# Designing a nanobody against a Rap1a immunity protein domain-containing protein

Target, from Betaproteobacteria: MRRLILALALLTSGVAVAADSSTFQLRNADDLVVACSVPQDHALYANATGFCHGLLVGAYSYYNATVSAENRFICTPTPVPTRAKVMNEFVAWAKSRPQYMNDPPLDALFRYLAETYPCRK

Starting nanobody, numbered sequentially rather than by an antibody scheme: QVQLVETGGGLVQPGGSLKLSCAASGSRFTLAKTGWYRQAPGKQRELVATMVYDRPIKSEDSVKGRFTISRDNAKNTVYLQMNSLKPEDTAVYYCNAFRPLPPPEDYWGQGTQVTVSS

Modelled complex:
């Protein structure tokens, strides 16, 4: 019974690596990392990838529309990186930083963006 | 919702040191951009130092090498270590923080007095 995770029951151990429907609730930054790193052969790949890239676009578009110039701390480089490049590198960045995985998802994402795409003079 | 409280100000002799603290409360999101400003009597408020997350990004030329900004994420607190204090450093010191999401907001503390005199 404890190992009947195949069905719709979310029970134990070992399932935390694979995405399921609870992952898209984005309870923490770890859920975002999981959603953005779903392998291509996973049943949820298209959904997870679309969700991951949509979150980046939505969050950054809101930031660009609402954050004043004097408060900006993330600046888009030239040329503009692809969504896949940004989120794949975010996943790689996050895997070496477990201290951020219990943070809100967008805190972790924006920390990565600020480190990687800082505003220069 | 977010509140910033500065502590650590006071009276100190020239050449002395002080460490200012700015404790943040009430935010679900990490404060992304933080900084210290100061205002001397009859003068405009000026930037002292800023940082983005854990990275210091700018400090005013007159405090370079003497003042160091830092933060402790576990305590949600930002610090300003002030060494080799001069009478010209006398001012009210304000903590500033910016939360980018949602909604983007600037927060200011009420200030702490630093007085450098014999």
């Amino acid at each position: 019974m404890r190992r009947l995770i195949l069905a719709l029951a979310l029970l134990t151990s070992g399932v935390a690596v694979a995405a399921d429907s609870s992952t898209f609730q984005l309870r923490n930054a770890d859920d975002l990392v999981v959603a953005c790193s779903v392998p291509q052969d996973h049943a949820l790949y298209a959904n997870a990838t679309g969700f991951c890239h949509g979150l980046l676009v939505g969050a950054y578009s809101y930031y660009n529309a609402t954050v004043s110039a004097e408060n900006r701390f993330i600046c888009t480089p030239t040329p503009v990186p692809t969504r896949a490049k940004v989120m794949n590198e975010f996943v790689a960045w996050a895997k070496s930083r477990p201290q951020y995985m219990n943070d809100p998802p967008l805190d972790a994402l924006f920390r990565y963006l600020a480190e990687t795409y800082p505003c220069r003079k | 919702q977010v509140q910033l409280v500065e502590t650590g100000g006071g009276l100190v002799q020239p050449g002395g040191s002080l460490k200012l603290s700015c404790a943040a409360s009430g935010s679900r999101f990490t404060l992304a951009k933080t900084g210290w400003y100061r205002q001397a009597p009859g003068k405009q408020r000026e930037l002292v130092a800023t940082m983005v997350y854990d990275r210091p990004i700018k400090s005013e030329d007159s405090v370079k090498g003497r003042f160091t900004i830092s933060r402790d994420n576990a305590k949600n607190t930002v610090y300003l270590q002030m060494n080799s204090l001069k009478p010209e450093d006398t001012a009210v010191y304000y903590c500033n923080a910016f939360r980018p999401l949602p909604p983007p907001e600037d927060y200011w503390g009420q200030g702490t007095q630093v007085t450098v005199s014999s």

Every structure and binding outcome here comes from computation, not from experiment.

## 1. Y53R, F98Y, P104K

Q: In the starting nanobody, our reference, Y53 rests on target F110, R111 and A114, F98 on target V67, N71 and F73, and P104 on target T66 and V67. What follows from making all three more polar?

A: The design is expected to be a weaker binder. The pose shifts: R53 lies on target F73 and A114, Y98 loses steady contact and K104 only grazes target T66. Binder D54 also loses its salt bridge to target R111. Poorer nonpolar packing is a likely cause.

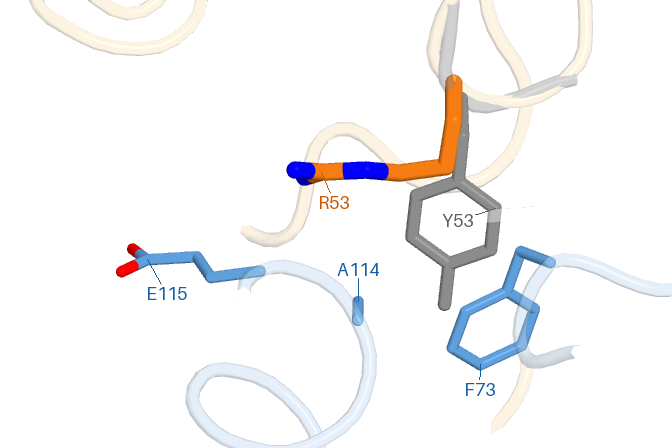
Y53R by target F73, A114 and E115, with the old binder laid onto the new pose (old side chain gray, new orange, target blue). Throughout, dashed lines are the polar contacts of just the one model drawn; only those that persist from model to model count as bonds in the text.

## 2. V52P, Y53D, P102R

Q: Binder V52 touches target F73, Y53 the target's F110–A114 stretch, and P102 target Y62. How do a proline and two charges fare here?

A: A much weaker binder is expected, and no reliable pose emerges. Charges may suit these largely nonpolar surfaces poorly, and proline may distort CDR2.

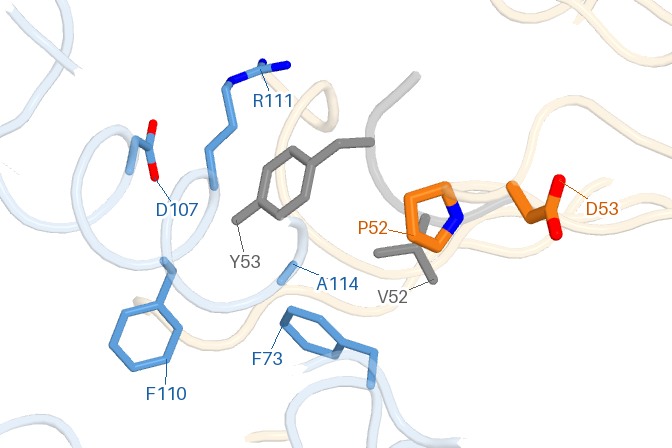
Y53D and V52P laid onto the earlier pose, near target F73, F110 and R111.

## 3. R55E

Q: Binder R55 hydrogen-bonds to the backbone of target A114. What does reversing its charge do?

A: Predicted binding is about the same, and the reference stays. E55 has no lasting target contact, so the bond appears dispensable.

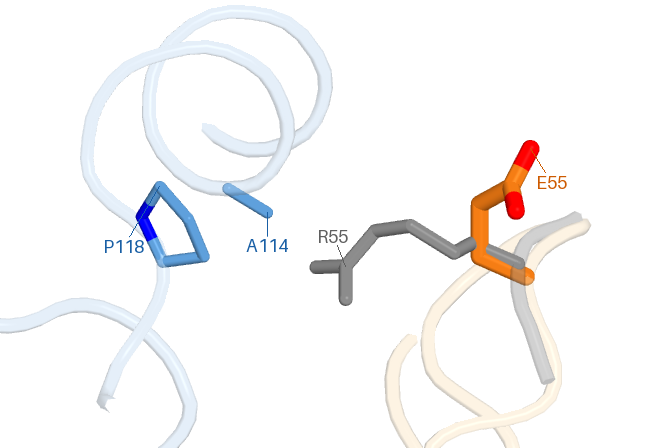
R55E beside target A114 and P118.

## 4. T30V, K33L, R55L

Q: Binder T30 bonds through its backbone to target D107, while K33 and R55 bond to the backbones of target E70 and A114. What if all three become hydrophobic?

A: We expect a weaker binder. V30 packs against target D103, P104 and D107, L33 against target N71 and F73, and L55 finds no steady partner. The new packing perhaps fails to repay the lost hydrogen bonds.

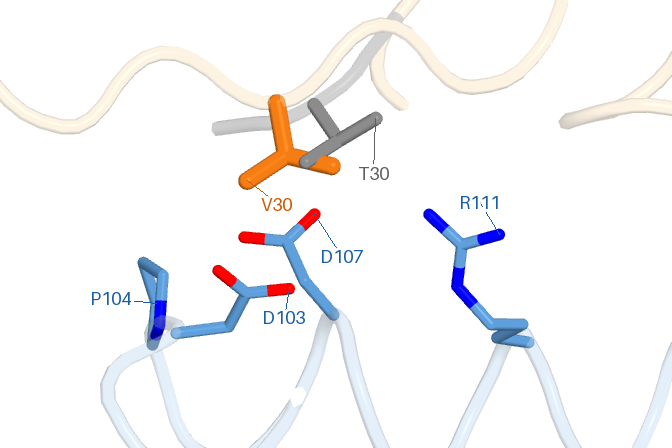
T30V among target D103, P104, D107 and R111.

## 5. T30F

Q: Suppose only binder T30, with its backbone bond to target D107, changes to phenylalanine. What then?

A: This design is expected to be a stronger binder and becomes the reference. F30 keeps the bond and spreads over target F73, D107, F110, R111 and A114. The pose shifts and binder Y53 loses packing on target F110 and R111, but the newly buried surface probably outweighs that.

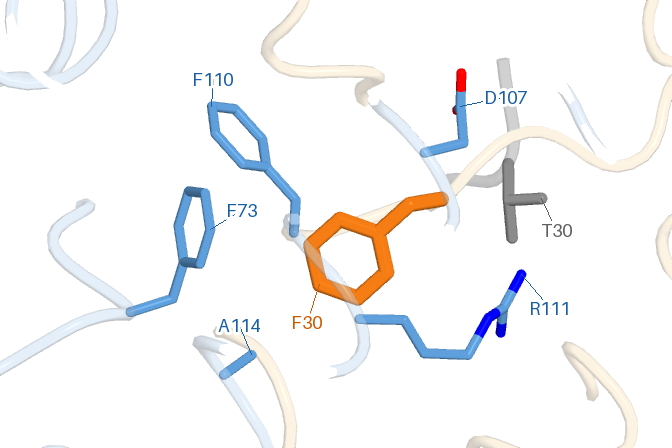
T30F with target F73, D107, F110, R111 and A114.

## 6. F30S, P100L, P103S

Q: Binder F30 covers that patch, P100 touches target F73 and F110, and P103 has no steady partner. Where do these three changes lead?

A: They give what is expected to be a stronger binder, and all carry forward into the new reference. S30 bonds to target D107 through both backbone and side chain, L100 adds target Y63 to its contacts, and S103 brushes target Y62. The pose moves again: binder K33 regains the backbone of target E70, and Y53 reaches target F73. A small hydroxyl group plausibly suits the aspartate, though this design alone cannot assign credit.

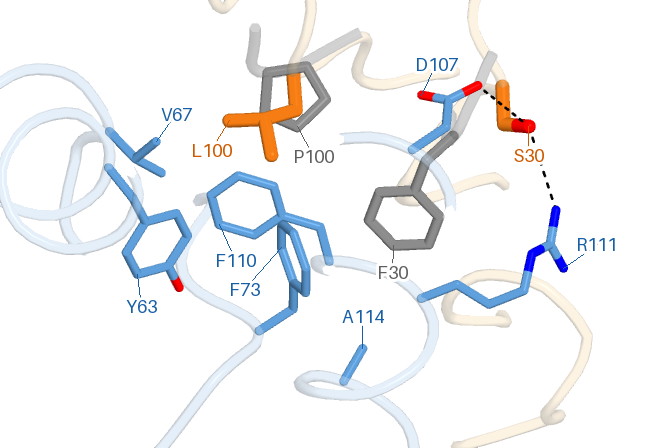
F30S and P100L near target Y63, F73, D107 and F110.

## 7. Y53L, L101F, D106Y

Q: Binder Y53 now covers target F73, F110, R111 and A114, L101 touches target L106, and D106 bonds to target N71. What comes of changing all three?

A: The result is expected to be a far weaker binder. F101 adds target Y62 and F110, and Y106 still bonds to target N71. However, L53 lacks both phenylalanine contacts, and binder S30 loses its side-chain bond to target D107. Those losses may dominate.

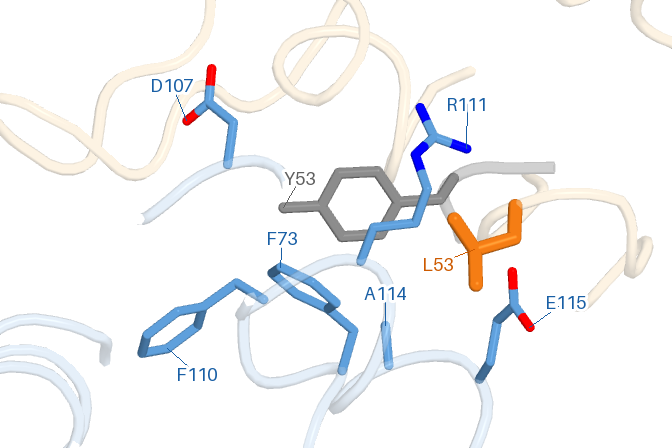
Y53L near target F73, F110, R111, A114 and E115.

## 8. S30F

Q: Binder S30 holds target D107 by backbone and side chain. What happens if phenylalanine returns, with L100 and S103 kept?

A: A weaker binder is expected. F30 recovers its broad packing but has no hydroxyl for target D107. In the shifted pose, binder K33 loses its bond to target E70 and Y53 leaves target F110. So although phenylalanine beat threonine earlier, serine is preferred here, probably because it bonds without displacing its neighbors.

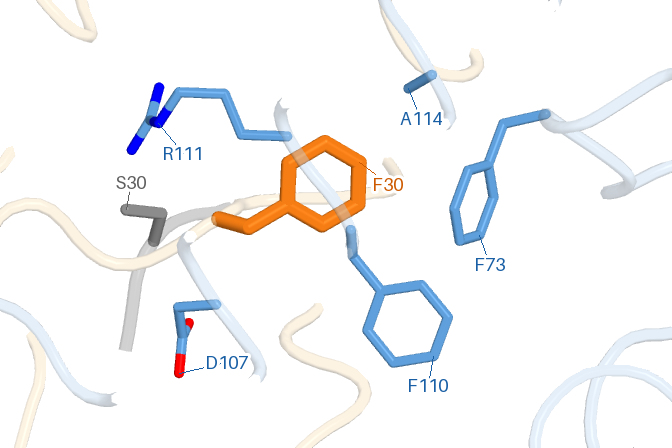
S30F against target F73, D107, F110, R111 and A114.

## 9. L101G

Q: Binder L101 leans on target L106. What is the effect of removing its side chain?

A: Expect a weaker binder. G101 merely skims target Y62. Losing the leucine-to-leucine contact is the likely cost, and glycine may also loosen CDR3.

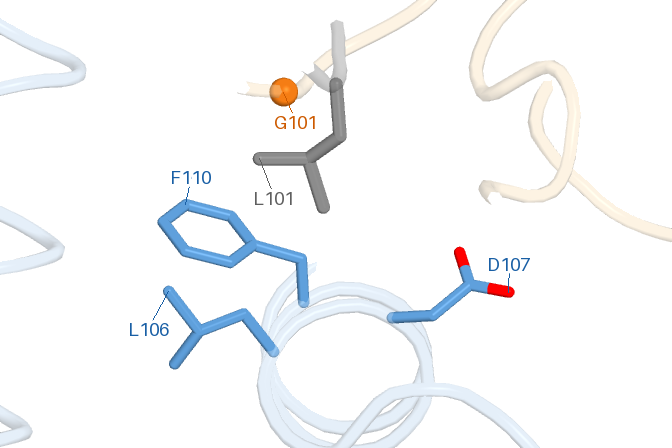
L101G near target L106, D107 and F110.

## 10. A32I, D54G, S103P

Q: Binder A32 touches target F73, D54 hydrogen-bonds to target Y100 and pairs with target R111, and S103 brushes target Y62. How does this combination do?

A: It is expected to be a much weaker binder. I32 and P103 keep similar contacts, but G54 loses both partners and binder Y53 comes off target F73. The missing carboxylate is a natural suspect, as is crowding by isoleucine.

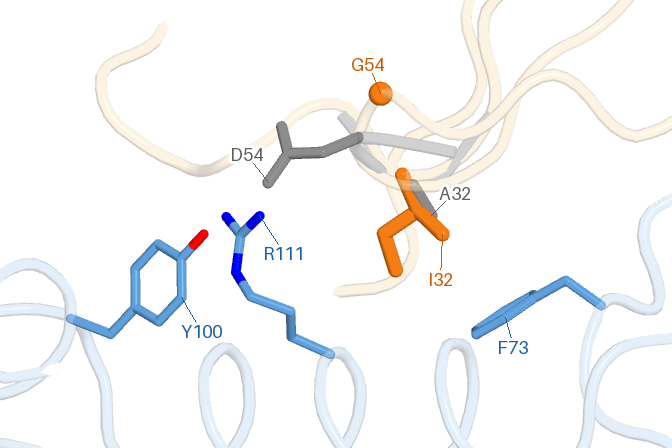
A32I and D54G with target F73, Y100 and R111.

## 11. F29T

Q: Binder F29 lies against target P104 and D107. How does threonine compare?

A: Binding is expected to be essentially unchanged, and the reference keeps F29. T29 touches the same residues, suggesting the ring is unnecessary.

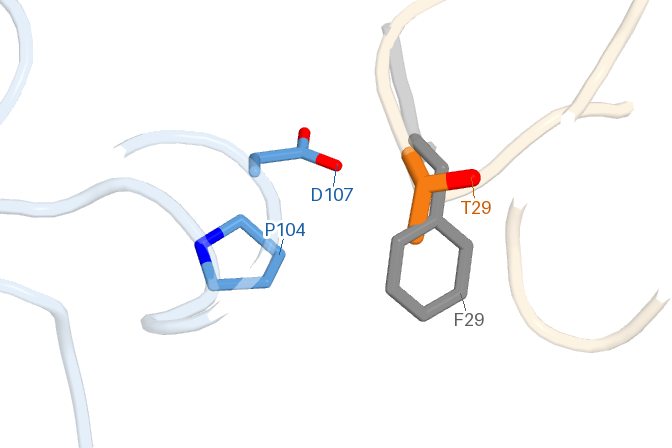
F29T beside target P104 and D107.

## 12. L100P

Q: Binder L100 sits among target Y63, F73 and F110. What does restoring proline do?

A: This should be an equally good binder by prediction, and L100 stays. P100 misses target Y63 but keeps both phenylalanines, while binder L101 picks up target F110. Either nonpolar residue seems to serve, so leucine probably contributed little to design 6.

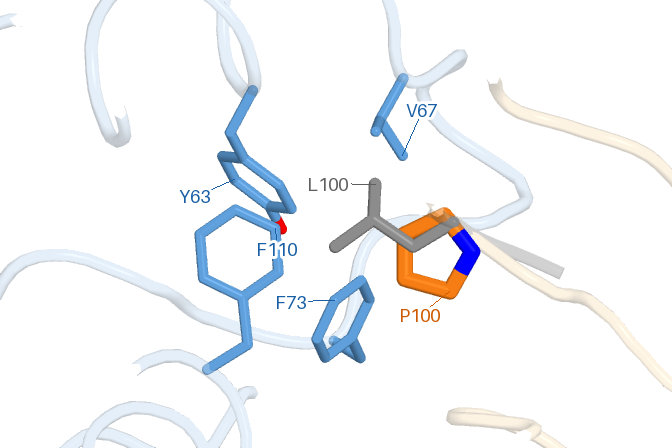
L100P among target Y63, V67, F73 and F110.

## 13. Y53W, D54S, P104E

Q: Binder Y53 covers target F73 and F110, D54 holds target Y100 and R111, and P104 rests on target T66 and V67. What do these replacements bring?

A: A far weaker binder is expected, with no trustworthy pose. Serine cannot form the salt bridge, tryptophan may be too bulky and glutamate may suit the valine contact poorly, but these effects cannot be separated.

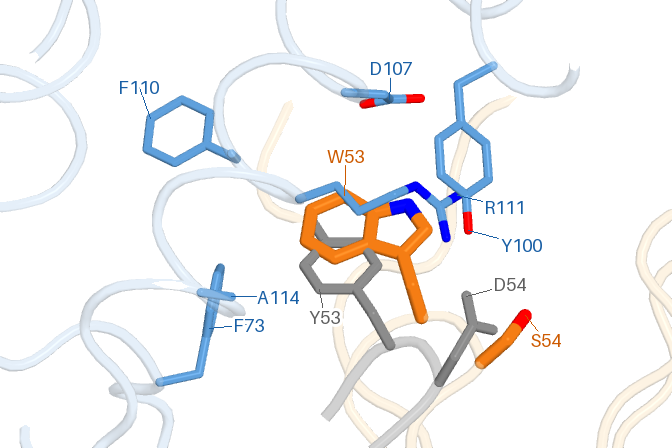
Y53W and D54S near target F73, Y100, F110 and R111.

## 14. Y53R, D54S, L100V

Q: Binder Y53 and L100 share target F73 and F110, while D54 pairs with target R111. What about arginine at 53, serine at 54 and valine at 100?

A: This design is expected to be a much weaker binder, and its placement is uncertain. It removes a negative charge and adds a positive one near target R111, which could be repulsive. Valine may also reach the aromatic rings less well.

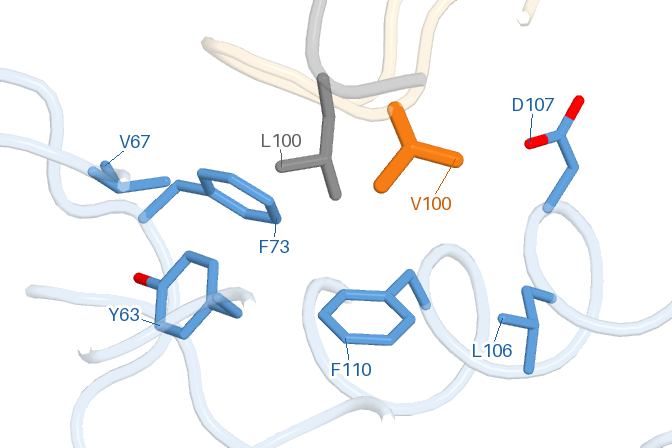
L100V near target Y63, V67, F73 and F110.

## 15. V52W

Q: Binder V52 packs against target F73. How does a much larger side chain fare?

A: We expect a far weaker binder. W52 still touches target F73, and the contacts do not explain the drop. Limited room is one possibility.

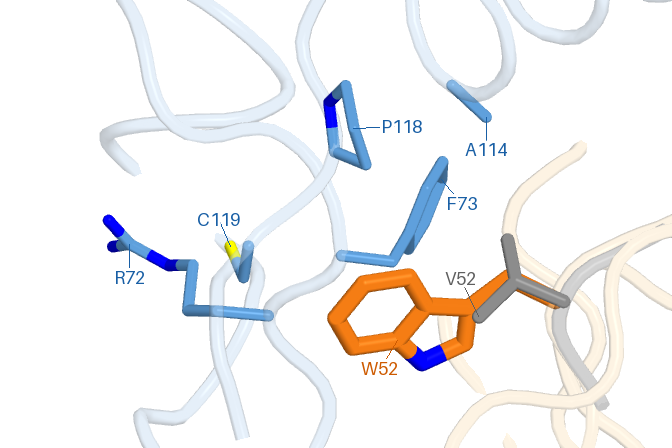
V52W near target R72, F73, A114 and P118.

## 16. S30F, D54K, F98Q

Q: Binder S30 bonds to target D107, D54 to target Y100 and R111, and F98 lies on target V67, N71 and F73. What results from changing them together?

A: The expectation is a much weaker binder. In a shifted pose, F30 packs on target D107, F110 and R111, while K54 and Q98 have no stable contacts. A new salt bridge from binder R28 to target D107 apparently cannot compensate.

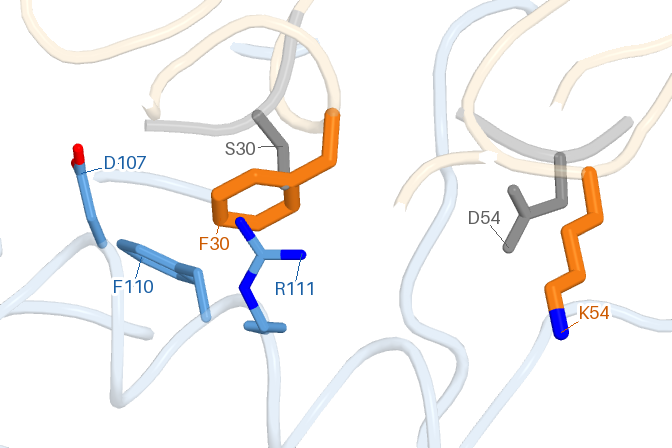
S30F and D54K by target D107, F110 and R111, with the old binder laid onto the new pose.

## 17. K33Y

Q: Binder K33 bonds to the backbone of target E70 and lies along target N71 and F73. What does tyrosine do there?

A: The design is expected to be a far weaker binder. Y33 keeps the packing and bonds instead to the backbones of target N71 and R72, but binder D106 loses its bond to target N71. The ring may disturb this polar network, and it lacks lysine's charge near the target's glutamate.

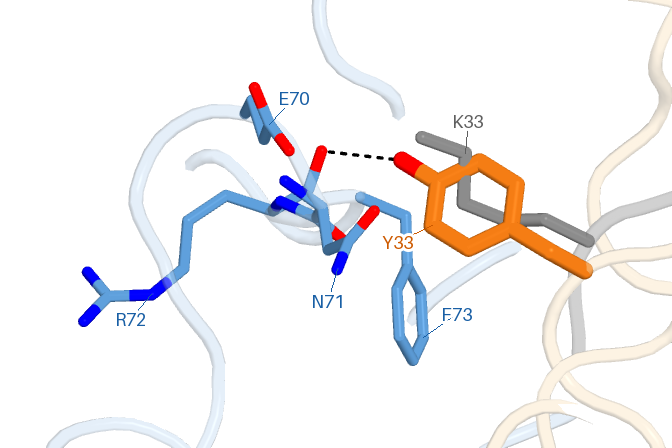
K33Y beside target E70, N71, R72 and F73.

## 18. K33W

Q: And if tryptophan replaces binder K33, with its contacts to target E70, N71 and F73?

A: Again a much weaker binder is expected. W33 hardly reaches target N71 and F73, and binder D106 again loses its bond. Both aromatic results suggest this site prefers a slender, flexible side chain.

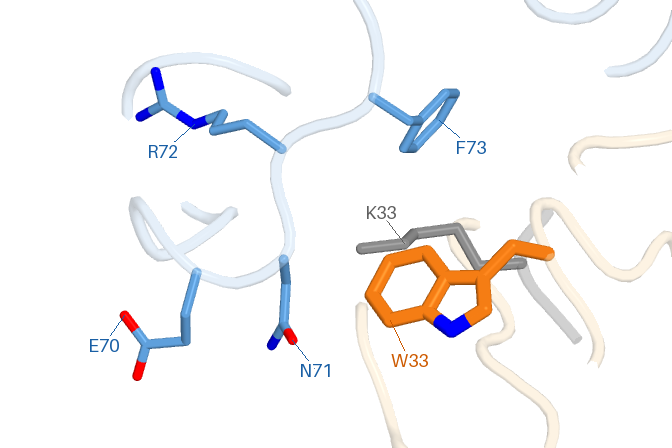
W33, from the change K33W, beside target E70, N71, R72 and F73.

## 19. K33R, D54I, L100I

Q: Binder K33 bonds to target E70, D54 to target Y100 and R111, and L100 meets target Y63, F73 and F110. How do two conservative changes and one polar-to-nonpolar change fare?

A: Together they are expected to give a far weaker binder, without a dependable pose. Losing the aspartate is a plausible cause, but R33 and I100 may contribute.

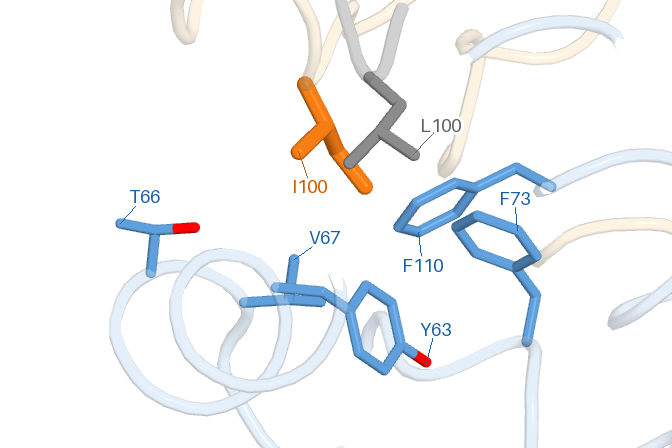
L100I near target Y63, T66, V67, F73 and F110.

## What the target wants

Design 6 is the best overall, differing from the start by T30S, P100L and P103S. It has a confidently modelled interface and is expected to be a much stronger binder than the starting nanobody.

Final sequence: QVQLVETGGGLVQPGGSLKLSCAASGSRFSLAKTGWYRQAPGKQRELVATMVYDRPIKSEDSVKGRFTISRDNAKNTVYLQMNSLKPEDTAVYYCNAFRLLPSPEDYWGQGTQVTVSS

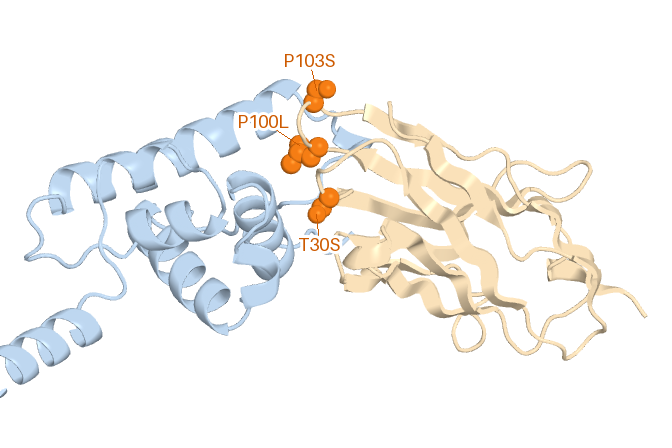
The final complex, with the target pale blue, the binder pale orange and the changed side chains as orange spheres.

The predictions favor nonpolar cover for target F73 and its neighbors: binder A32, V52, Y53 and F98, with leucine or proline at 100. Binder L101 should keep its contact with target L106, and P104 its place on target T66 and V67.

Around that core, they favor serine at binder 30 for target D107, lysine at 33 for the target's E70 backbone, and aspartate at 54 for target Y100 and R111. The support for binder A32, Y53, D54, F98 and P104 comes only from combined changes, so it is less certain. Binder positions 29 and 55 appear tolerant.

The predictions argue against aromatics at binder 33, tryptophan at 52, glycine at 101, and combinations that remove D54 or put charges on the nonpolar core.